# Fitting a minibinder to a putative transposase DNA-binding domain

The surface this binder covers is mostly helical. It combines a stretch rich in lysine and arginine with a patch of tyrosines, alanines and other nonpolar side chains. It belongs to a putative transposase DNA-binding domain protein from Bacillota, and the binder is a 67-residue minibinder with two helices joined by a loop.

Target sequence: MGEIHGIAAVADTGEALVVTSRKLRSVKRLRNKKFKEIYQKRSRCKKGSRKWKKYTCAIARIGSKTDNQQRDILHKMSHKFVAWANDQGVKTTVVGDVEGVQRNTSRRNKKNLKQKRHSRGLNQKMSQWPFGLLLAYLTYKLAALGIDLIKIDESYTTQTCPVCGRKKKPSGRMYQCHCGYTCHRDVHGARNIYAKHKYGEIRALDWSIENIKYLRPAS

Starting binder: SRLEKLLKTYEEIREFYMKRFKEKIREYIEMLNEDGDLTEEDKLEITAIFKKEYIEEVEEPERVLFQ

Predicted structure:
Amino acid sequence: MGEIHGIAAVADTGEALVVTSRKLRSVKRLRNKKFKEIYQKRSRCKKGSRKWKKYTCAIARIGSKTDNQQRDILHKMSHKFVAWANDQGVKTTVVGDVEGVQRNTSRRNKKNLKQKRHSRGLNQKMSQWPFGLLLAYLTYKLAALGIDLIKIDESYTTQTCPVCGRKKKPSGRMYQCHCGYTCHRDVHGARNIYAKHKYGEIRALDWSIENIKYLRPAS
Amino acid sequence: SRLEKLLKTYEEIREFYMKRFKEKIREYIEMLNEDGDLTEEDKLEITAIFKKEYIEEVEEPERVLFQ
Repeated sequence: MGEIHGIAAVADTGEALVVTSRKLRSVKRLRNKKFKEIYQKRSRCKKGSRKWKKYTCAIARIGSKTDNQQRDILHKMSHKFVAWANDQGVKTTVVGDVEGVQRNTSRRNKKNLKQKRHSRGLNQKMSQWPFGLLLAYLTYKLAALGIDLIKIDESYTTQTCPVCGRKKKPSGRMYQCHCGYTCHRDVHGARNIYAKHKYGEIRALDWSIENIKYLRPAS
Repeated sequence: SRLEKLLKTYEEIREFYMKRFKEKIREYIEMLNEDGDLTEEDKLEITAIFKKEYIEEVEEPERVLFQ
């Protein structure tokens, strides 16, 4: 939940969509590597010197370039989802509310308060930025097509079997329950979000997921 | 009515982005400034580095959102 790897969606037409991007993770990793290298060089300079300020701007430029790359990927991912949703005749899109997940992380960090926690808090804030941005893009692009976006509590949507109600943490790409139910992990989460909104509870669907479309943004 | 709803949604997203953009700039400056003395000119130079993002998300969002 701290990083975005893709979008998974189901529509009551029986269609499912998975949009993925490996580049989101790789651009962040490269940024962090470059940050570390340039901070080391800056630490050897006199604070406030011309060279110190040059490295300071270099760090900002790397951050800006990475943010632009992430924004481009999120625009392409959201575009692909919105085009798919429109083709399905979707009138309402339901997404999980990730705000609760952020608060739980903050409670654990309060237990071990120290100087290093300040840096960790800033890193957590920055890692949540792409998801909030993706949600904003989805809201806007869906609204332009007259499609509503609704946020719901996604608690236990990835863990709960819709057939027997038992909770099991997924360990691989497939969700598998002892009762025999099995589903693609991300599609499983999406269908549970749908059921929670539609029926008020996680349960079996009145229809079948018949097809899963896999898409990747071009860049 | 639908136009009014779309314009309201647009304004809310623009306000959301402006708020988070300002927060991001503040956090970058705080991170980079440590105990060192960045001048106000230095802070403006850092802010200017993010100008493309501001234009794309606040001033001309339609150009970017329909790529």

The binder's first helix starts beside the target's Y140 and A143 and runs toward Y39. Its loop passes the target's R42 and W52, and its second helix returns along A60, R71 and Y137.

All structures and binding effects described here are computed, and none has been measured. Each variant is built on the best design so far and compared with it, and substitutions are always in the binder.

## Y28→G and E57→Q

Y28→G with E57→Q is predicted to impair binding severely, so the starting design stays. The binder's Y28 lies against the target's G63, while its E57 forms a salt bridge with R71 and hydrogen bonds with H75 and Y137. The variant has no reliable modelled placement. Removing the ring, neutralizing the acid or both could be responsible.

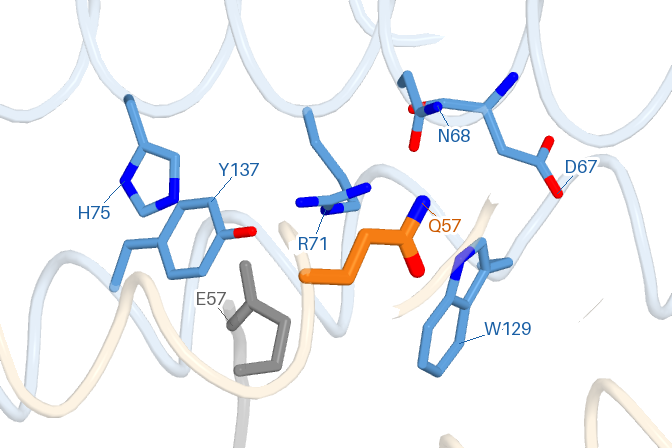
E57→Q near the target's R71, H75 and Y137, with the variant laid onto the earlier pose, the old side chain gray, the new one orange and target residues blue. Throughout, dashed lines are the polar contacts of just the one model drawn; the text follows the consensus of the predictions, so the two can differ.

## E34→G and E45→Q

Predicted affinity is lower with E34→G and E45→Q, and neither is kept. In the binder's loop, glycine gives up E34's salt bridge to the target's R42. In the second helix, Q45 touches the target's C57 just as the glutamate does. The lost charge pair is the likelier cause.

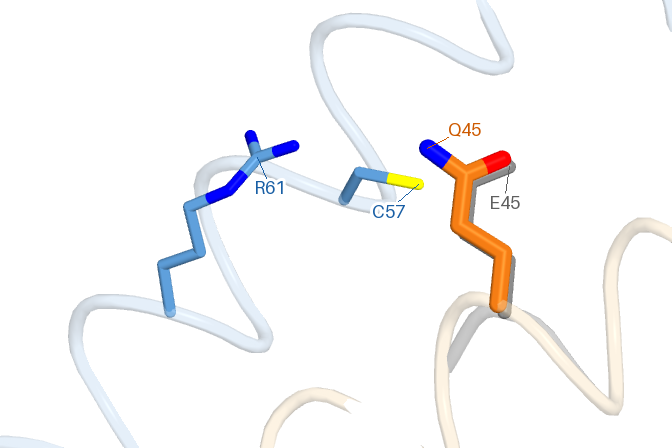
E45→Q beside the target's C57 and R61.

## Y17→F and E57→D

Together, Y17→F and E57→D are predicted to boost binding, and this becomes the best design so far. In the first helix, the binder's Y17 touches the target's W129 and L133, whereas F17 nestles among L133, A136, Y137 and Y140. Dropping the hydroxyl may suit this nonpolar patch. The binder's shorter D57 loses the hydrogen bond to the target's H75 but retains its bonds to R71 and Y137. Either substitution could supply the gain.

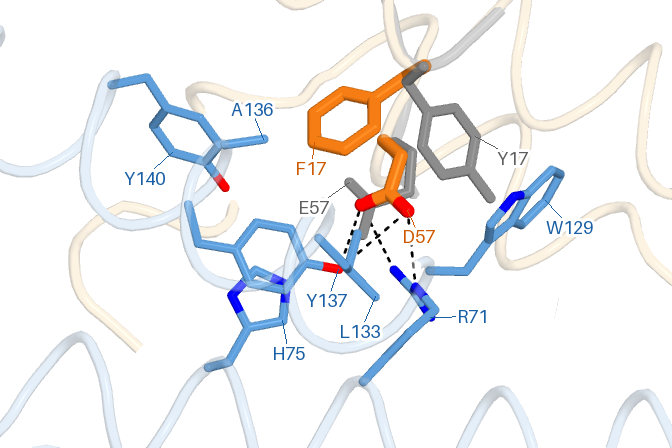
Y17→F and E57→D among the target's R71, L133, Y137 and Y140.

## L38→F and F50→Q

L38→F and F50→Q are predicted to diminish binding sharply and are discarded. The binder's L38 rests on the target's W52 from the loop, and its F50 rests on S64 from the second helix. No dependable pose emerges for the variant, so crowding at the first site and lost nonpolar surface at the second are only possibilities.

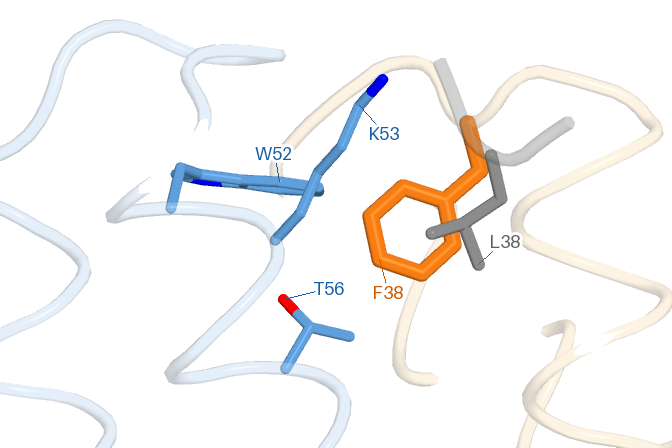
L38→F near the target's W52, K53 and T56.

## L32→Y and D35→H

With L32→Y and D35→H, predicted affinity is much lower, and the pair is dropped. At the end of the first helix, the binder's L32 touches the target's T56 and I59 and hydrogen-bonds to R42 through its backbone. Tyrosine sits against the target's K53 and T56 instead, without that bond. In the binder's loop, H35 still touches the target's K47 but lacks the aspartate's salt bridge, and L38 leaves W52. The whole turn seems to fit less well.

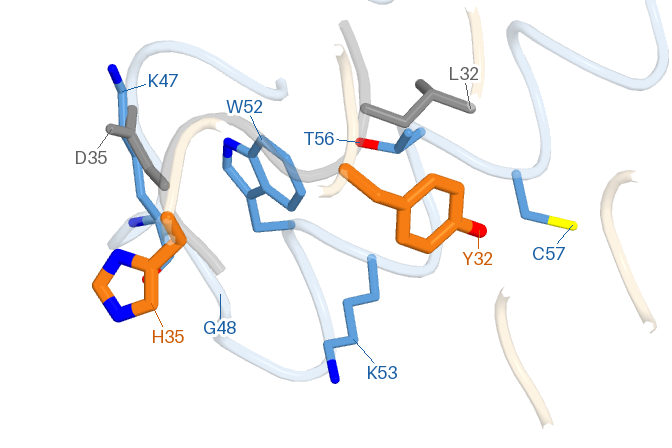
L32→Y and D35→H near the target's K47, K53 and T56, with the old binder laid onto the new pose.

## E27→P and V64→L

E27→P with V64→L leaves predicted binding about the same, so neither is adopted. The binder's E27 only grazes the target's L122, K125 and W129, and proline makes no lasting contact. Near the binder's C-terminus, L64 meets the target's Y140, K141 and A144, where valine meets H75. Losses elsewhere, including the binder's Y10 against the target's Y140, may offset this new packing.

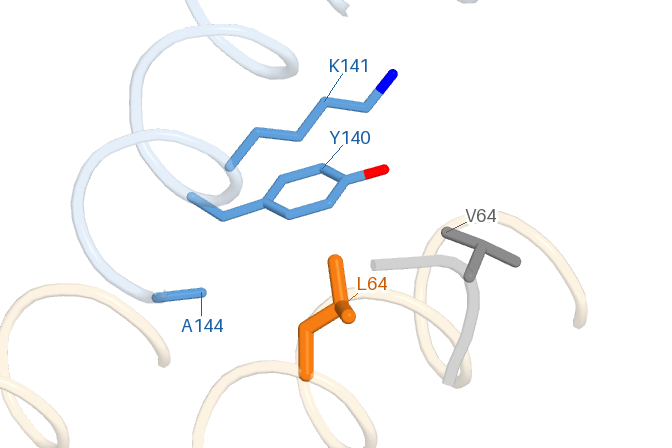
V64→L by the target's Y140, K141 and A144, with the old binder laid onto the new pose.

## L32→M and F50→Y

The combination of L32→M and F50→Y is predicted to impair binding greatly and is set aside. The binder's M32 keeps the backbone bond to the target's R42 and the contact with I59, trading T56 for A60. Its Y50 stays on the target's S64 and adds a hydrogen bond to D67, while neighboring I49 loses its backbone bond to S64. These modest shifts do not explain so large a drop.

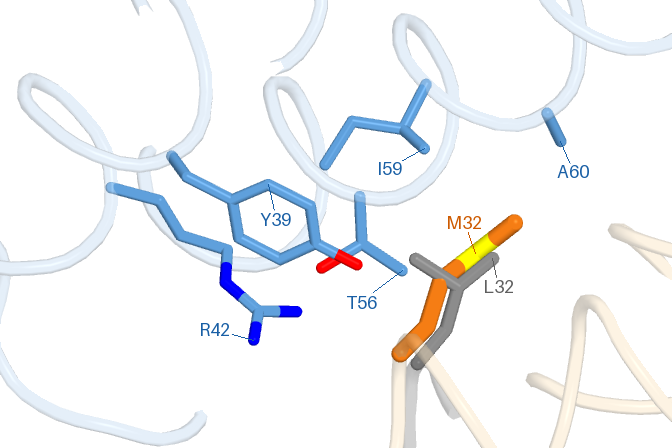
L32→M among the target's R42, T56, I59 and A60.

## Y10→K and E56→R

Y10→K and E56→R are predicted to diminish binding and are not carried forward. The binder's K10 touches the target's Y140, as the tyrosine does, though F17 loses contact with that ring. In the second helix, R56 gains a hydrogen bond to the target's N68 but replaces a salt bridge to R71 with two positive charges side by side. That repulsion plausibly contributes.

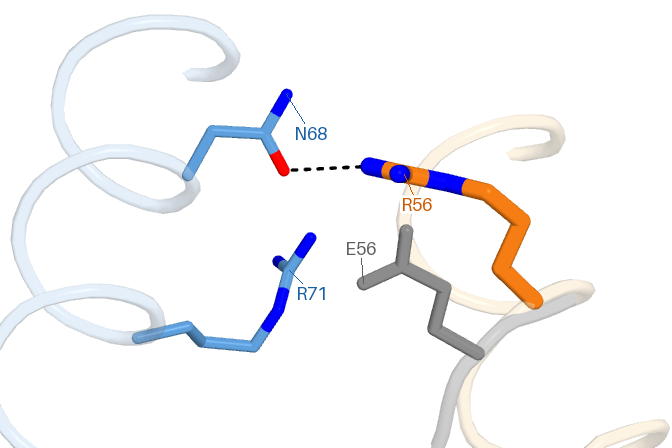
E56→R beside the target's N68 and R71.

## T9→A and K24→F

Predicted affinity falls steeply with T9→A and K24→F, so both are left behind. In the first helix, the binder's T9 touches the target's A143, and K24 pairs with D67 while leaning on W129. The variant cannot be placed with confidence. Phenylalanine cannot form the lysine's salt bridge, which may matter, although the alanine could share the blame.

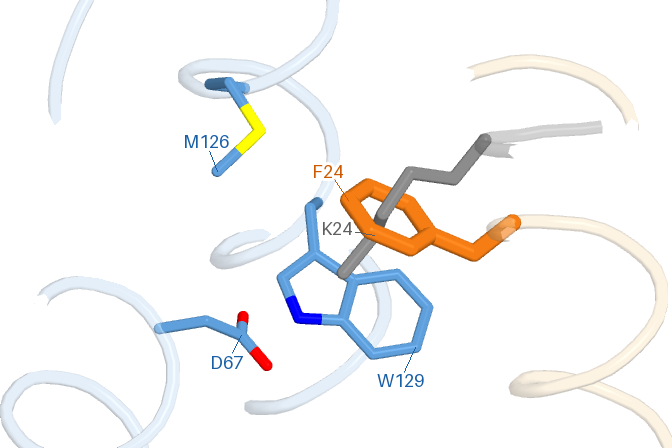
K24→F near the target's D67, M126 and W129.

## E27→M and T39→D

E27→M with T39→D is predicted to improve binding, making this the best design so far. Where glutamate makes only glancing contact, the binder's M27 settles against the target's L122, K125, M126 and W129, a largely nonpolar surface suited to a flexible, uncharged side chain. In the loop, the binder's T39 just brushes the target's K53, whereas D39 forms a salt bridge with it. Both changes look helpful, but their shares cannot be separated.

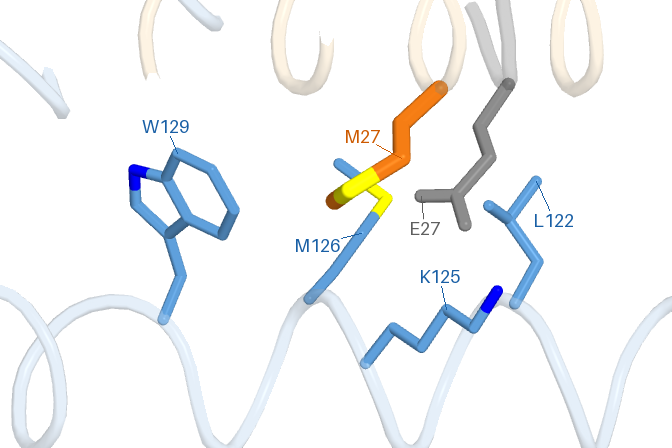
E27→M among the target's L122, K125, M126 and W129.

## F16→Q and P61→A

Predicted affinity is higher with F16→Q and P61→A, and both join the best design so far. The binder's F16 lies on the target's A136, which glutamine scarcely reaches. In the second helix, A61 touches the target's Y140, where proline has no consistent contact. Alanine also restores a backbone NH and may steady the helix. The binder's R2, L6 and T9 gain contacts with the target's A144, A143 and Y140, respectively, suggesting that this end seats better.

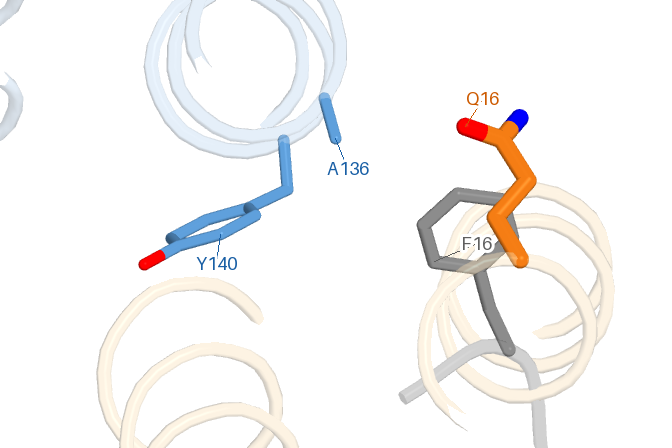
F16→Q near the target's A136 and Y140.

## E53→A and D57→Y

E53→A and D57→Y are predicted to diminish binding drastically, and neither is retained. The binder's E53 touches the target's R71 and sits close to the like-charged D67, while its D57 bonds to R71 and Y137. No trustworthy pose is found for the variant. It strips two acids from around the target's R71 and adds a bulky ring, which probably outweighs any relief of repulsion.

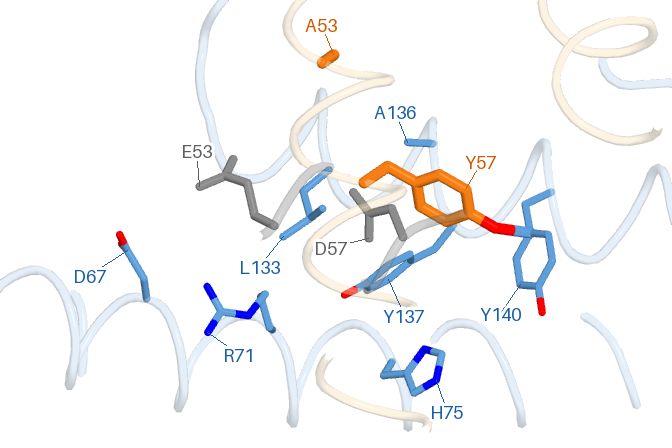
E53→A and D57→Y around the target's D67, R71 and Y137.

## L32→V and F50→V

Predicted affinity is far lower with L32→V and F50→V, so the pair is rejected. The binder's L32 touches the target's Y39, T56 and I59 and bonds to R42 through its backbone, but valine keeps only T56. Its F50 covers the target's A60, G63 and S64, where valine holds no steady contact. Since larger replacements also fare poorly in their pairings, these sites may need a particular shape.

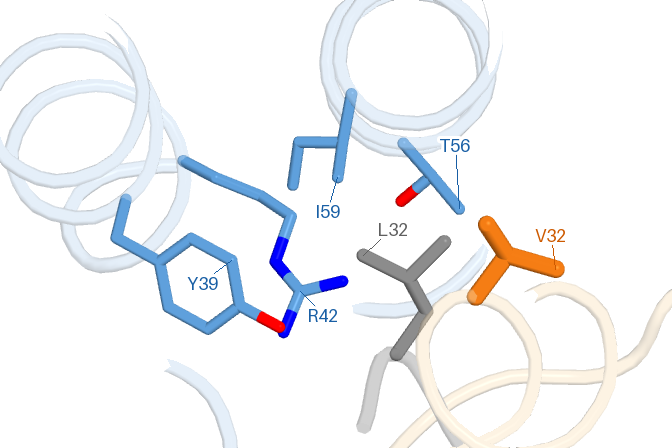
L32→V near the target's Y39, R42, T56 and I59.

## F17→V and Y28→L

F17→V with Y28→L is predicted to impair binding heavily and goes no further. Valine loses the binder's hold on the target's L133, A136, Y137 and Y140. The binder's Y28 spans the target's F35, A60, G63 and M126, whereas leucine reaches just A60 and L122. Both replacements are hydrophobic, so the reach and flat faces of the rings may be what is missing.

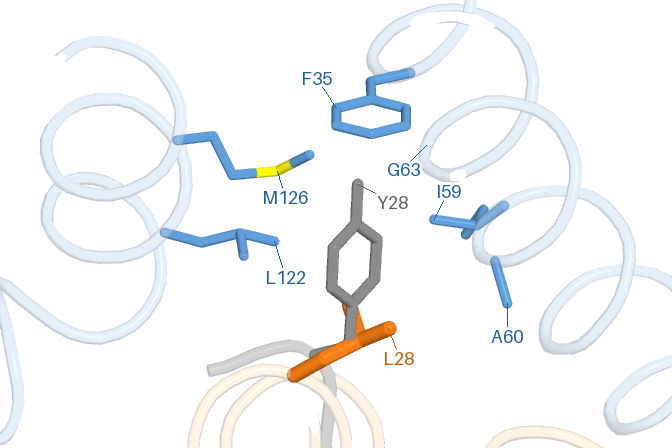
Y28→L among the target's F35, A60, G63, L122 and M126.

## I13→V and M27→F

Predicted binding is essentially unchanged by I13→V and M27→F, and the best design so far stands. The binder's V13 touches the target's A136, T139 and Y140, just as isoleucine does. Its F27 keeps methionine's contacts with the target's L122 and M126 but loses K125. Both sites appear to accept more than one nonpolar shape.

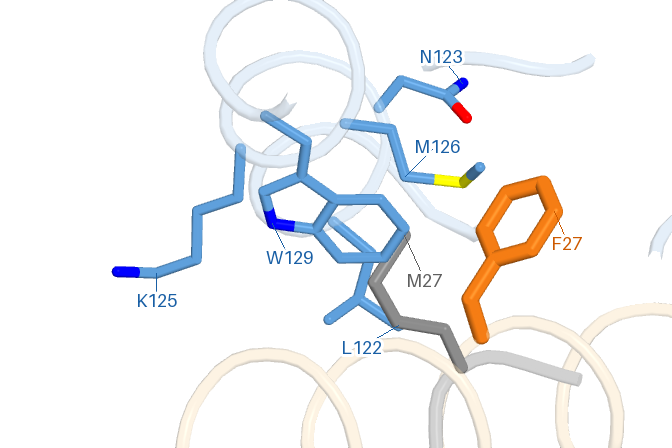
M27→F beside the target's L122, K125 and M126.

## D42→A and E45→Q

D42→A and E45→Q make little difference to predicted affinity and are not taken up. The binder's second helix loses salt bridges to the target's K53 and R61. Its Q45 still touches the target's C57, A42 grazes the same residue, and I46 gains contact with A60. These bridges seem dispensable, perhaps partly because the binder's D39 also pairs with the target's K53. The result hints that E34→G drives the earlier loss alongside E45→Q, though the background differs.

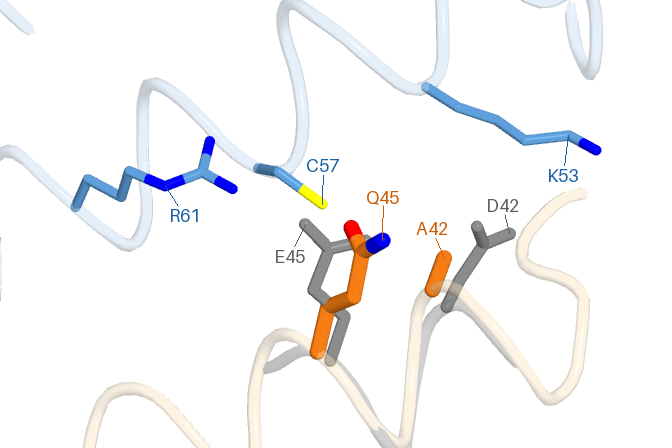
D42→A and E45→Q near the target's K53, C57 and R61.

## L6→M and T9→L

With L6→M and T9→L, predicted affinity holds roughly level, and neither is kept. Near the binder's N-terminus, M6 makes weaker contact with the target's A143 than leucine does. Its L9 moves to the target's T139, leaving the threonine's partners Y140 and A143. The longer side chains appear to shift the packing without improving it.

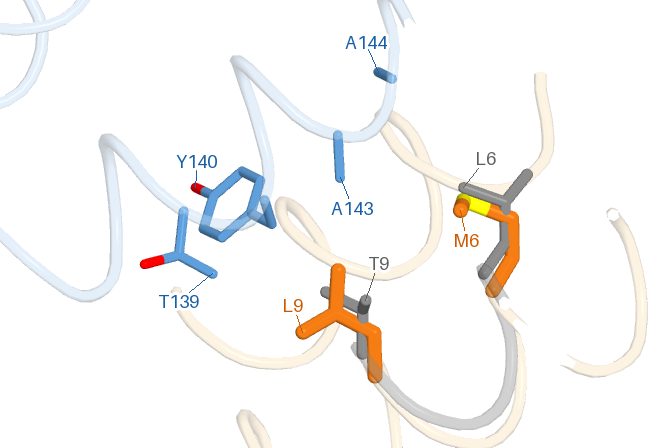
L6→M and T9→L by the target's T139, Y140, A143 and A144.

## The final design and what this target wants

The best design overall carries F16→Q, Y17→F, E27→M, T39→D, E57→D and P61→A. Its predicted affinity is much higher than that of the starting binder, and its interface is modelled with confidence.

Final binder: SRLEKLLKTYEEIREQFMKRFKEKIRMYIEMLNEDGDLDEEDKLEITAIFKKEYIEDVEEAERVLFQ

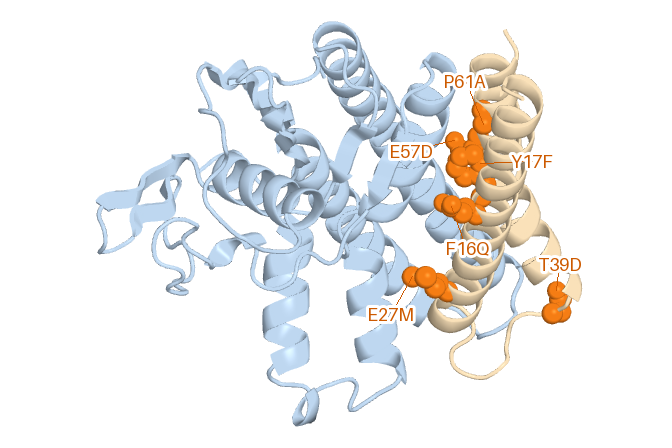
The final complex, with the target pale blue, the binder pale orange and the side chains that differ from the start as orange spheres.

Because the substitutions come in pairs, preferences at single positions are inferences. The predictions favor a core of well-fitted side chains on the binder: F17 against the target's L133, Y137 and Y140, Y28 and F50 over A60 and G63, and L32 against Y39, T56 and I59. Methionine or phenylalanine at binder position 27 suits the target's L122 and M126, and alanine at binder position 61 fits beside Y140.

Around that core, the predictions favor complementary charges. The binder's E56 and D57 pair with the target's R71, its loop acids E34, D35 and D39 with R42, K47 and K53, and its K24 with D67. Binder positions 6, 13, 42 and 45 look more forgiving.

The predictions argue against shrinking the core rings, reshaping the binder's L32 or F50 even conservatively, and removing acids or adding positive charge beside the target's R71.